Scientist: The target is the ribonuclease P protein component from a Fermentibacteria bacterium, with this sequence: MPEDARAGSVSYPKLNHRTLKKLNRRWQFEKLFRKGGYFRGKVLKARYSRNSLGCLRLGFSVSAKKGNAVKRNLFRRRLKQYSVEKEQKTGFDAVILPTVKLDAVVYREMISDMEKLCLLVENGAEES

The starting minibinder is: HESAVDALFRFHDENLGRLMSIKSDADIKQAIIDFAHREGLTEMSAGELSFFADILVDFVENAKERQ

This is the structural model for those sequences.
């Protein structure tokens, strides 16, 4: 039965079954690693892959050792807000990691890194 | 046959308890890299393996915080 029919147990409709969630992450990472590129900026790095959705879909990996939950949430929220507001001709998926402790992430540098990543994706897409 | 990504996720899942007992991020990362070498995961470059291992280390460290 699909997870939705067993919603009171582990992974349907509002629950992610561990196996189902794991498989979704594997598919996303498989795509990023087979077809994706690498970006390293001053305060963040990413694996990214073009998508056909015309938008940015961002995943994050932020260690508890780089900052507390408030700072980790702020990092994710700022980049998610950027992705919603960014006008991008070529959409892409990316997994983003900070390269420094979150107290050392300067907001302007974070945005500058994202602009560089977006340009990298657009320049790669001009041949398609 | 199992992709490198699938093998690394399986290693993480099957060994999470042991990985959580390791104090140093560098030692956790080395355990992941050692597994990749033992299993001959040659489809990933050294840089790709290092990047993916950083993600798995983050998963391990965040799991420790939830305990």
């Amino acid at each position: 039965m699909p997870e939705d029919a067993r919603a009171g147990s582990v992974s349907y409709p509002k629950l992610n079954h561990r196996t189902l969630k794991k498989l979704n992450r594997r598919w996303q990472f498989e795509k990023l690693f087979r077809k994706g590129g690498y970006f390293r900026g001053k305060v963040l790095k990413a694996r990214y892959s073009r998508n056909s959705l015309g938008c940015l879909r961002l995943g994050f990996s932020v260690s508890a050792k780089k900052g507390n939950a408030v700072k980790r949430n702020l990092f994710r929220r700022r980049l998610k807000q950027y992705s919603v507001e960014k006008e991008q001709k070529t959409g892409f998926d990316a997994v983003i990691l900070p390269t420094v402790k979150l107290d050392a992430v300067v907001y302007r540098e974070m945005i500058s890194d994202m602009e560089k990543l977006c340009l990298l994706v657009e320049n790669g897409a001009e041949e398609s | 046959h199992e992709s490198a990504v699938d093998a690394l996720f399986r290693f993480h899942d099957e060994n999470l308890g042991r990985l959580m007992s390791i104090k140093s991020d560098a030692d956790i990362k080395q355990a992941i890299i050692d597994f990749a070498h033992r299993e001959g995961l040659t489809e990933m470059s050294a840089g790709e393996l290092s990047f993916f291992a950083d993600i798995l280390v983050d998963f391990v460290e965040n799991a420790k915080e939830r305990q």

All the structures and outcomes here come from prediction rather than measurement, and real binding may differ.

The first round is F51->H in the binder. What does the phenylalanine touch, and how does the swap fare?

Colleague: It sits in the third helix, against the target's F33, Y38, K45, A46, R47 and L97. With histidine, computed binding goes down sharply, and the binder cannot be placed with any confidence. A smaller, polar ring probably makes a poor partner for these hydrophobic side chains and the nonpolar stems of lysine and arginine.

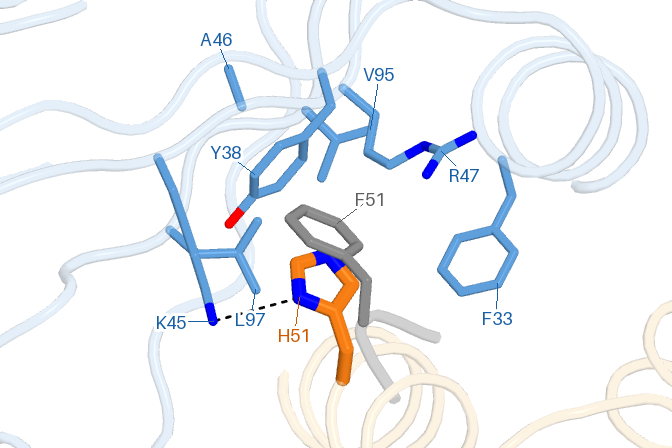
F51->H near the target's F33, Y38 and L97, with the old side chain gray, the new one orange and target residues blue. In every panel, a dashed line is a polar contact in that particular model; the description keeps to bonds found in a majority of the models.

Scientist: What about F9->M, in the binder's first helix?

Colleague: F9 rests on the target's R26 and F29. The mutation ranks about level with the starting design, which remains the reference. Methionine keeps the F29 contact but loses R26, and the binder's S3 drops its hydrogen bond to the target's E30. The ring seems dispensable here.

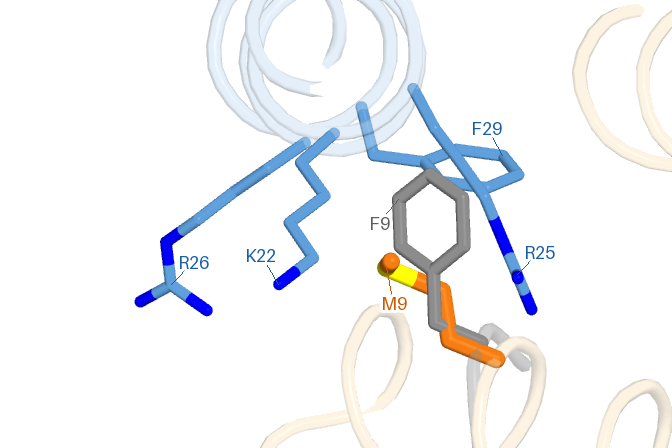
F9->M beside the target's R26 and F29.

Scientist: And F52->Y, which adds just a hydroxyl?

Colleague: The binder's F52, in the third helix, lies against F29 and F33 of a target helix. Tyrosine is strongly disfavored by the calculation, and no reliable pose emerges. The hydroxyl may be forced into a snug, greasy spot where it sheds water without finding a hydrogen-bond partner.

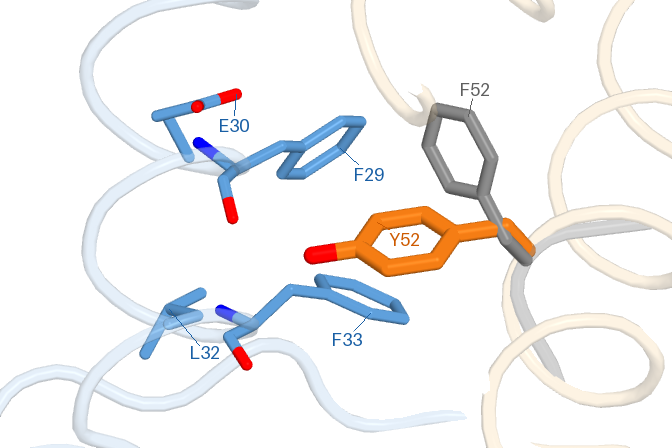
F52->Y laid onto the earlier design's pose, near the target's F29 and F33.

Scientist: Further along that helix comes D58->N. What happens there?

Colleague: The aspartate hydrogen-bonds to the target's S61 and touches both S61 and S63. Asparagine is predicted to boost binding, so this design becomes the reference. N58 keeps the hydrogen bond and adds another to the backbone of S61. Elsewhere, the binder's V5 gains contact with the target's F29, and its I55 with F33. An amide can donate hydrogen bonds as well as accept them, which likely suits this strand better than a carboxylate of similar size.

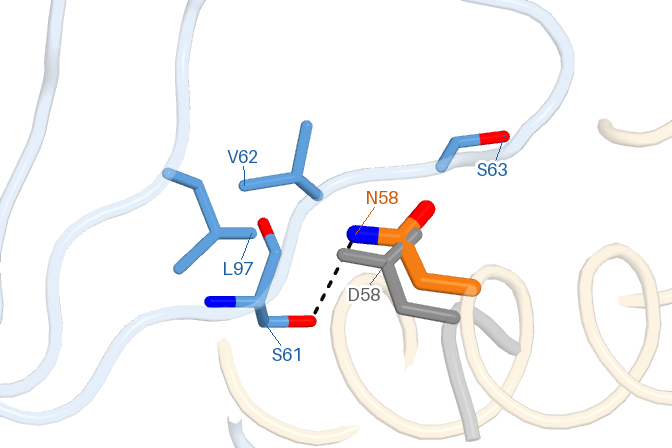
D58->N beside the target's S61, V62 and S63.

Scientist: How does D25->W compare with that reference?

Colleague: D25, in the binder's second helix, lies against the target's K65 and forms a salt bridge with it. The tryptophan design ranks far worse. W25 still touches K65, but the salt bridge is gone and the binder shifts. Its first helix picks up different contacts, while its M44 leaves the target's F33. I suspect the bulky ring is hard to accommodate without moving everything else.

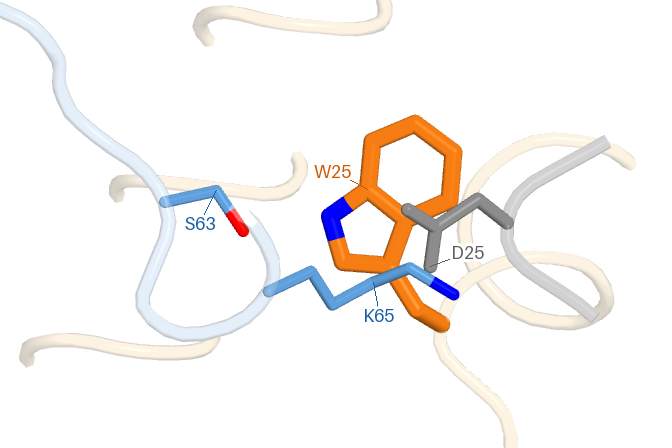
D25->W next to the target's S63 and K65.

Scientist: What does M44->L do?

Colleague: M44 is in the binder loop before the third helix, in contact with the target's F33. Computed binding holds steady, and methionine stays. Leucine only grazes F33, which suggests that this contact contributes little.

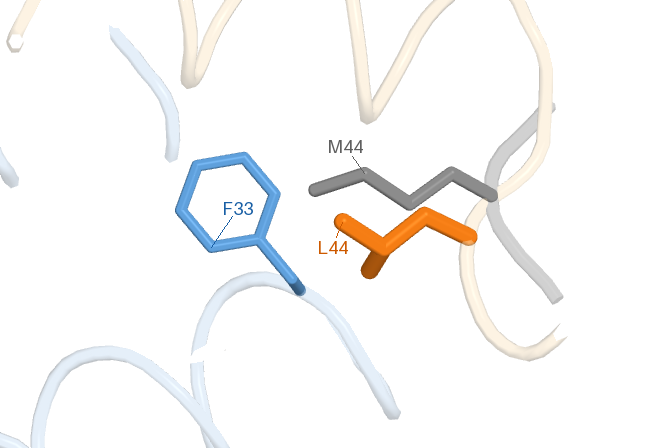
M44->L near the target's F33.

Scientist: Back at binder position 58, what about N58->Q?

Colleague: The asparagine makes two hydrogen bonds to the target's S61, one to its backbone, and touches S63. Glutamine is predicted to diminish binding greatly, leaving the binder's placement uncertain. The amide is the same, but one more methylene probably carries it past its partners or crowds the strand.

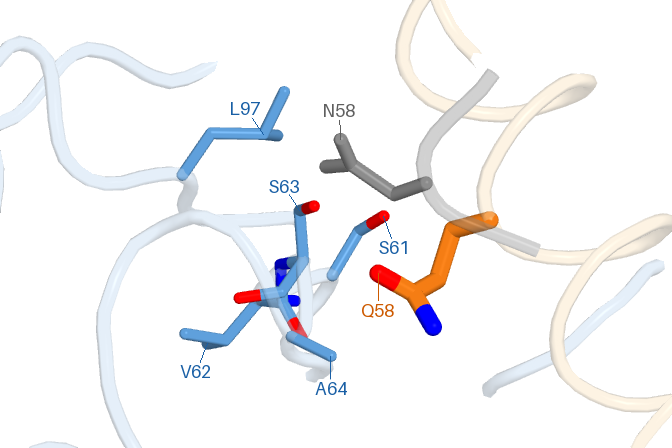
N58->Q with the target's S61, S63 and L97.

Scientist: One helical turn on is N62->Y. How does that fare?

Colleague: The binder's N62 hydrogen-bonds to the backbone of the target's V62 and A64, and touches S63. Computed binding goes down steeply. Tyrosine finds no lasting contact with the target, and a new touch between the binder's V5 and the target's F33 doesn't compensate. A compact amide seems able to meet this stretch of backbone in a way that a long aromatic side chain cannot.

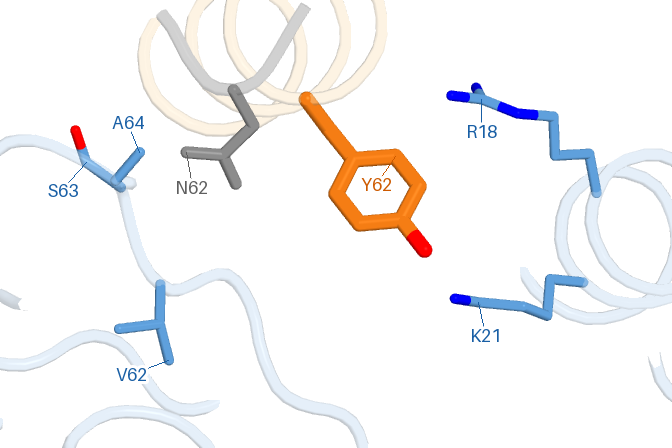
N62->Y near the target's V62, S63 and A64.

Scientist: And F59->R?

Colleague: F59 is also in the binder's third helix, but has no consistent contact with the target. The arginine design ranks better and takes over as the reference, carrying N58 with it. R59 merely brushes the target's N24, so the contacts don't explain the gain.

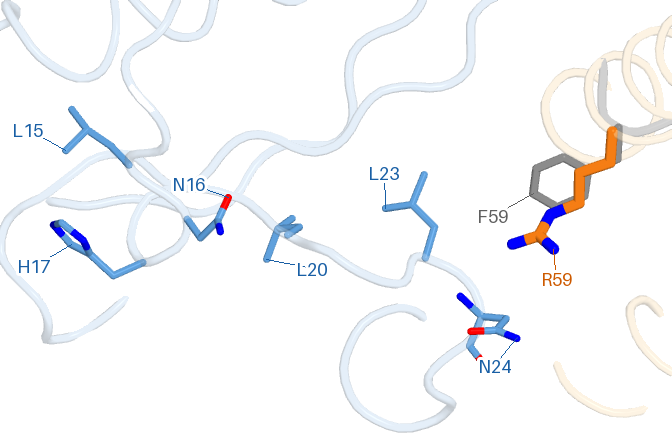
F59->R with the target's L20, L23 and N24.

Scientist: E48->K reverses a charge. What is the glutamate doing?

Colleague: It sits early in the binder's third helix. In the starting design it forms a salt bridge with the target's R47, but in the reference it makes only glancing contact with R47 and F33. Lysine is favored by the calculation and joins N58 and R59 in the new reference. It hydrogen-bonds to the backbone of the target's F33, R34 and S128, and lies along F33 and R47. Its amino group can donate to backbone carbonyls, as glutamate cannot, and that apparently outweighs the like charge of R47 nearby.

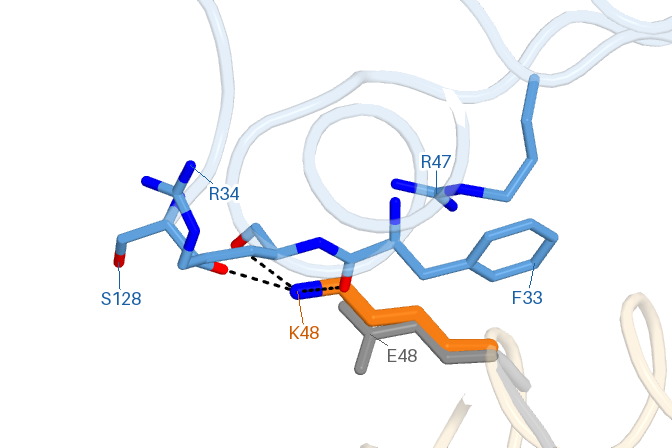
E48->K among the target's F33, R34, R47 and S128.

Scientist: What if binder position 25 takes D25->E?

Colleague: The aspartate still has its contact and salt bridge with the target's K65. The ranking is essentially unchanged, so D25 stays. Glutamate touches K65 without the salt bridge and hydrogen-bonds to the target's S63 instead. One polar interaction seems able to replace the other, which points to bulk as the likelier trouble with tryptophan.

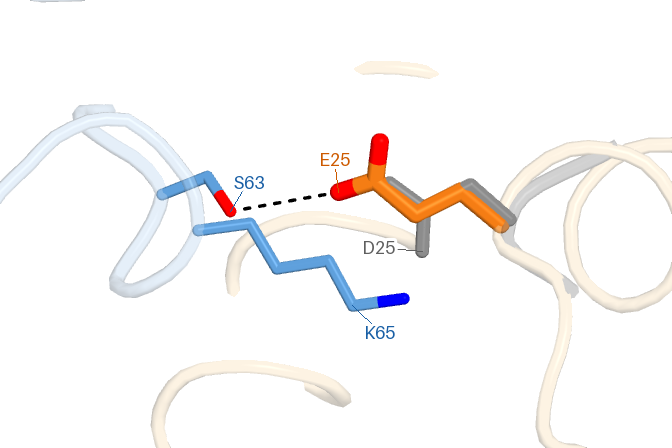
D25->E beside the target's S63 and K65.

Scientist: How about F51->Y?

Colleague: In the reference, the binder's F51 is surrounded by the target's F33, Y38, K45, A46, R47, V95 and L97. Tyrosine ranks far worse, and the prediction offers no trustworthy arrangement of the complex. Taken with histidine, this suggests that being aromatic is not enough: the pocket appears to want a wholly nonpolar ring of phenylalanine's size.

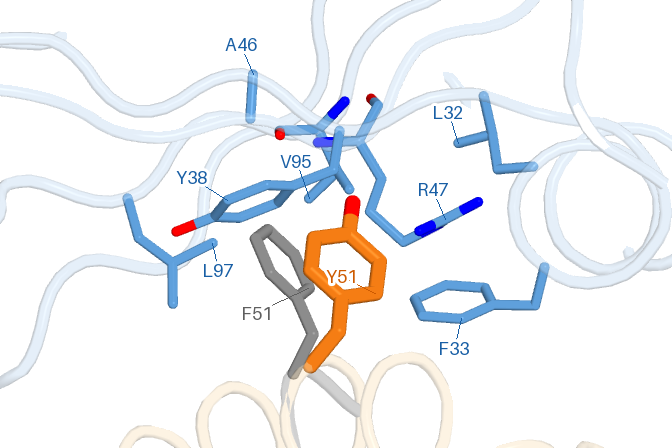
F51->Y laid onto the earlier design's pose, among the target's F33, Y38, V95 and L97.

Scientist: And next door, F52->Q?

Colleague: The binder's ring there contacts the target's F29 and F33. Glutamine is predicted to diminish binding, though less drastically than tyrosine. It keeps only F33, and the binder's F51 and K48 lose their contact and hydrogen bond, respectively, with that residue. A few contacts form elsewhere, including one from the binder's I55 to the target's F29. Both replacements bring polarity to an aromatic patch, and flexible glutamine may simply adapt more easily.

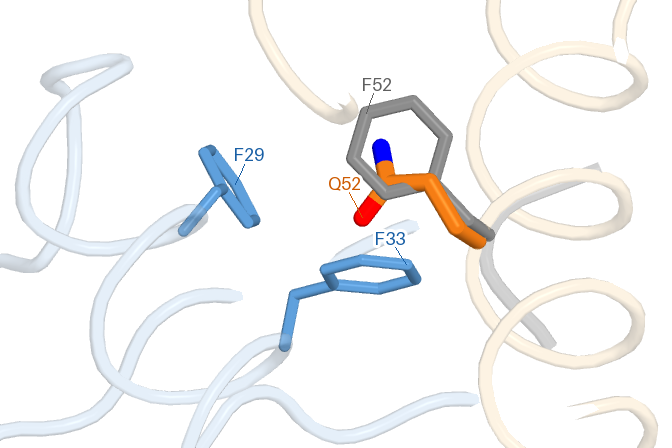
F52->Q against the target's F29 and F33.

Scientist: Turning to the binder's first helix, what does D6->I do?

Colleague: D6 touches the target's R26 and forms a salt bridge with it, but also sits near the like charge of E30. Computed binding hardly moves, and the reference stands. Isoleucine rests on both R26 and E30, while the binder's D13 takes up a salt bridge with R26. Losing an attraction and a repulsion together may roughly cancel out.

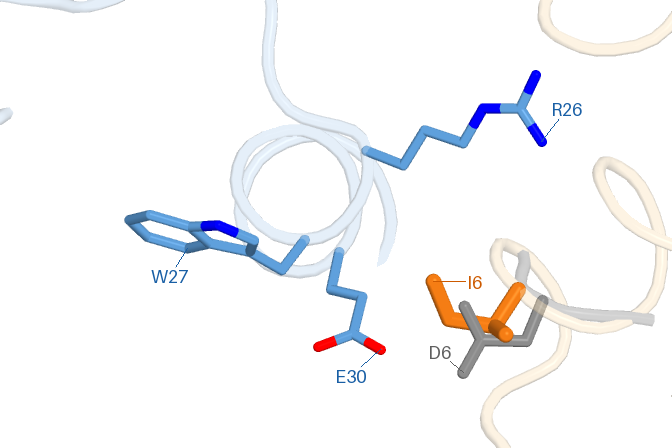
D6->I near the target's R26 and E30.

Scientist: What about F9->K?

Colleague: In the reference, the binder's F9 touches only the target's F29. The calculation is indifferent to the swap, so F9 is kept. Lysine gives up that contact and puts a positive charge near the target's R26. Since methionine is tolerated too, this position probably carries little of the interface.

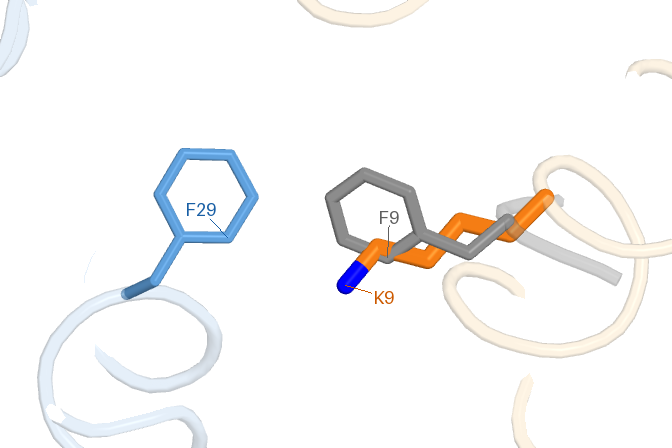
F9->K near the target's F29.

Scientist: And N58->F?

Colleague: That replaces the binder amide that bonds twice to the target's S61 and touches S63. Computed binding goes down a long way, with no dependable pose. Phenylalanine can make neither hydrogen bond and is much larger. Alongside aspartate and glutamine, it suggests that this site needs a short polar side chain, preferably one that can donate.

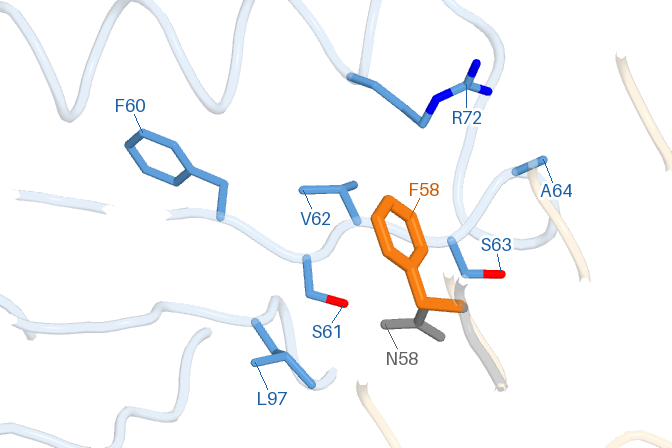
N58->F laid onto the earlier design's pose, near the target's S61, S63 and L97.

Scientist: What happens with D6->G?

Colleague: It removes the binder side chain that pairs with the target's R26 and lies close to E30. The design ranks about the same, and aspartate stays. Glycine scarcely reaches either residue, while the binder's V5 gains contact with the target's F33. As with isoleucine, the salt bridge from this position appears optional.

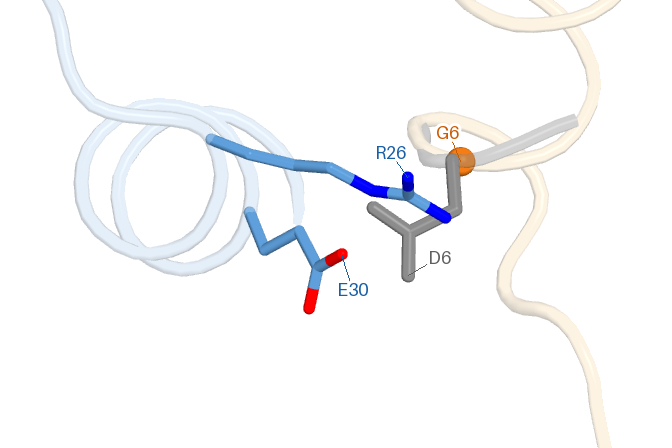
D6->G beside the target's R26 and E30.

Scientist: So which design comes out best?

Colleague: The one combining D58->N, F59->R and E48->K. It ranks far better than the start, and its interface is predicted with confidence. Its sequence is: HESAVDALFRFHDENLGRLMSIKSDADIKQAIIDFAHREGLTEMSAGKLSFFADILVNRVENAKERQ

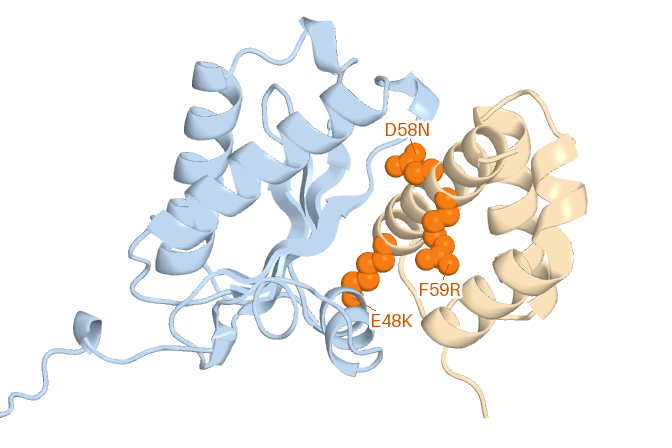
The final complex, with the target pale blue, the binder pale orange and the side chains that differ from the start as orange spheres.

Scientist: What does this target want from a binder, then?

Colleague: The predictions favor an interface carried by the binder's third helix. At its core, phenylalanine at 51 fills the pocket around the target's F33, Y38, V95 and L97, and phenylalanine at 52 covers F29 and F33. Beside these, they favor side chains that hydrogen-bond to the target's backbone: lysine at 48, and asparagine at 58 and 62. Arginine is preferred to phenylalanine at 59, for unclear reasons, and either acidic residue serves at 25.

The binder's I55 adds hydrophobic contact, and its D54, E61 and E65 pair with the target's K45, K65 and R72, respectively, though none of these is tested by mutation. Binder positions 6, 9 and 44 tolerate the changes tried. What the predictions disfavor is a polar group at 51 or 52, even a single hydroxyl, a side chain longer than asparagine at 58, and a bulky ring at 25 or 62.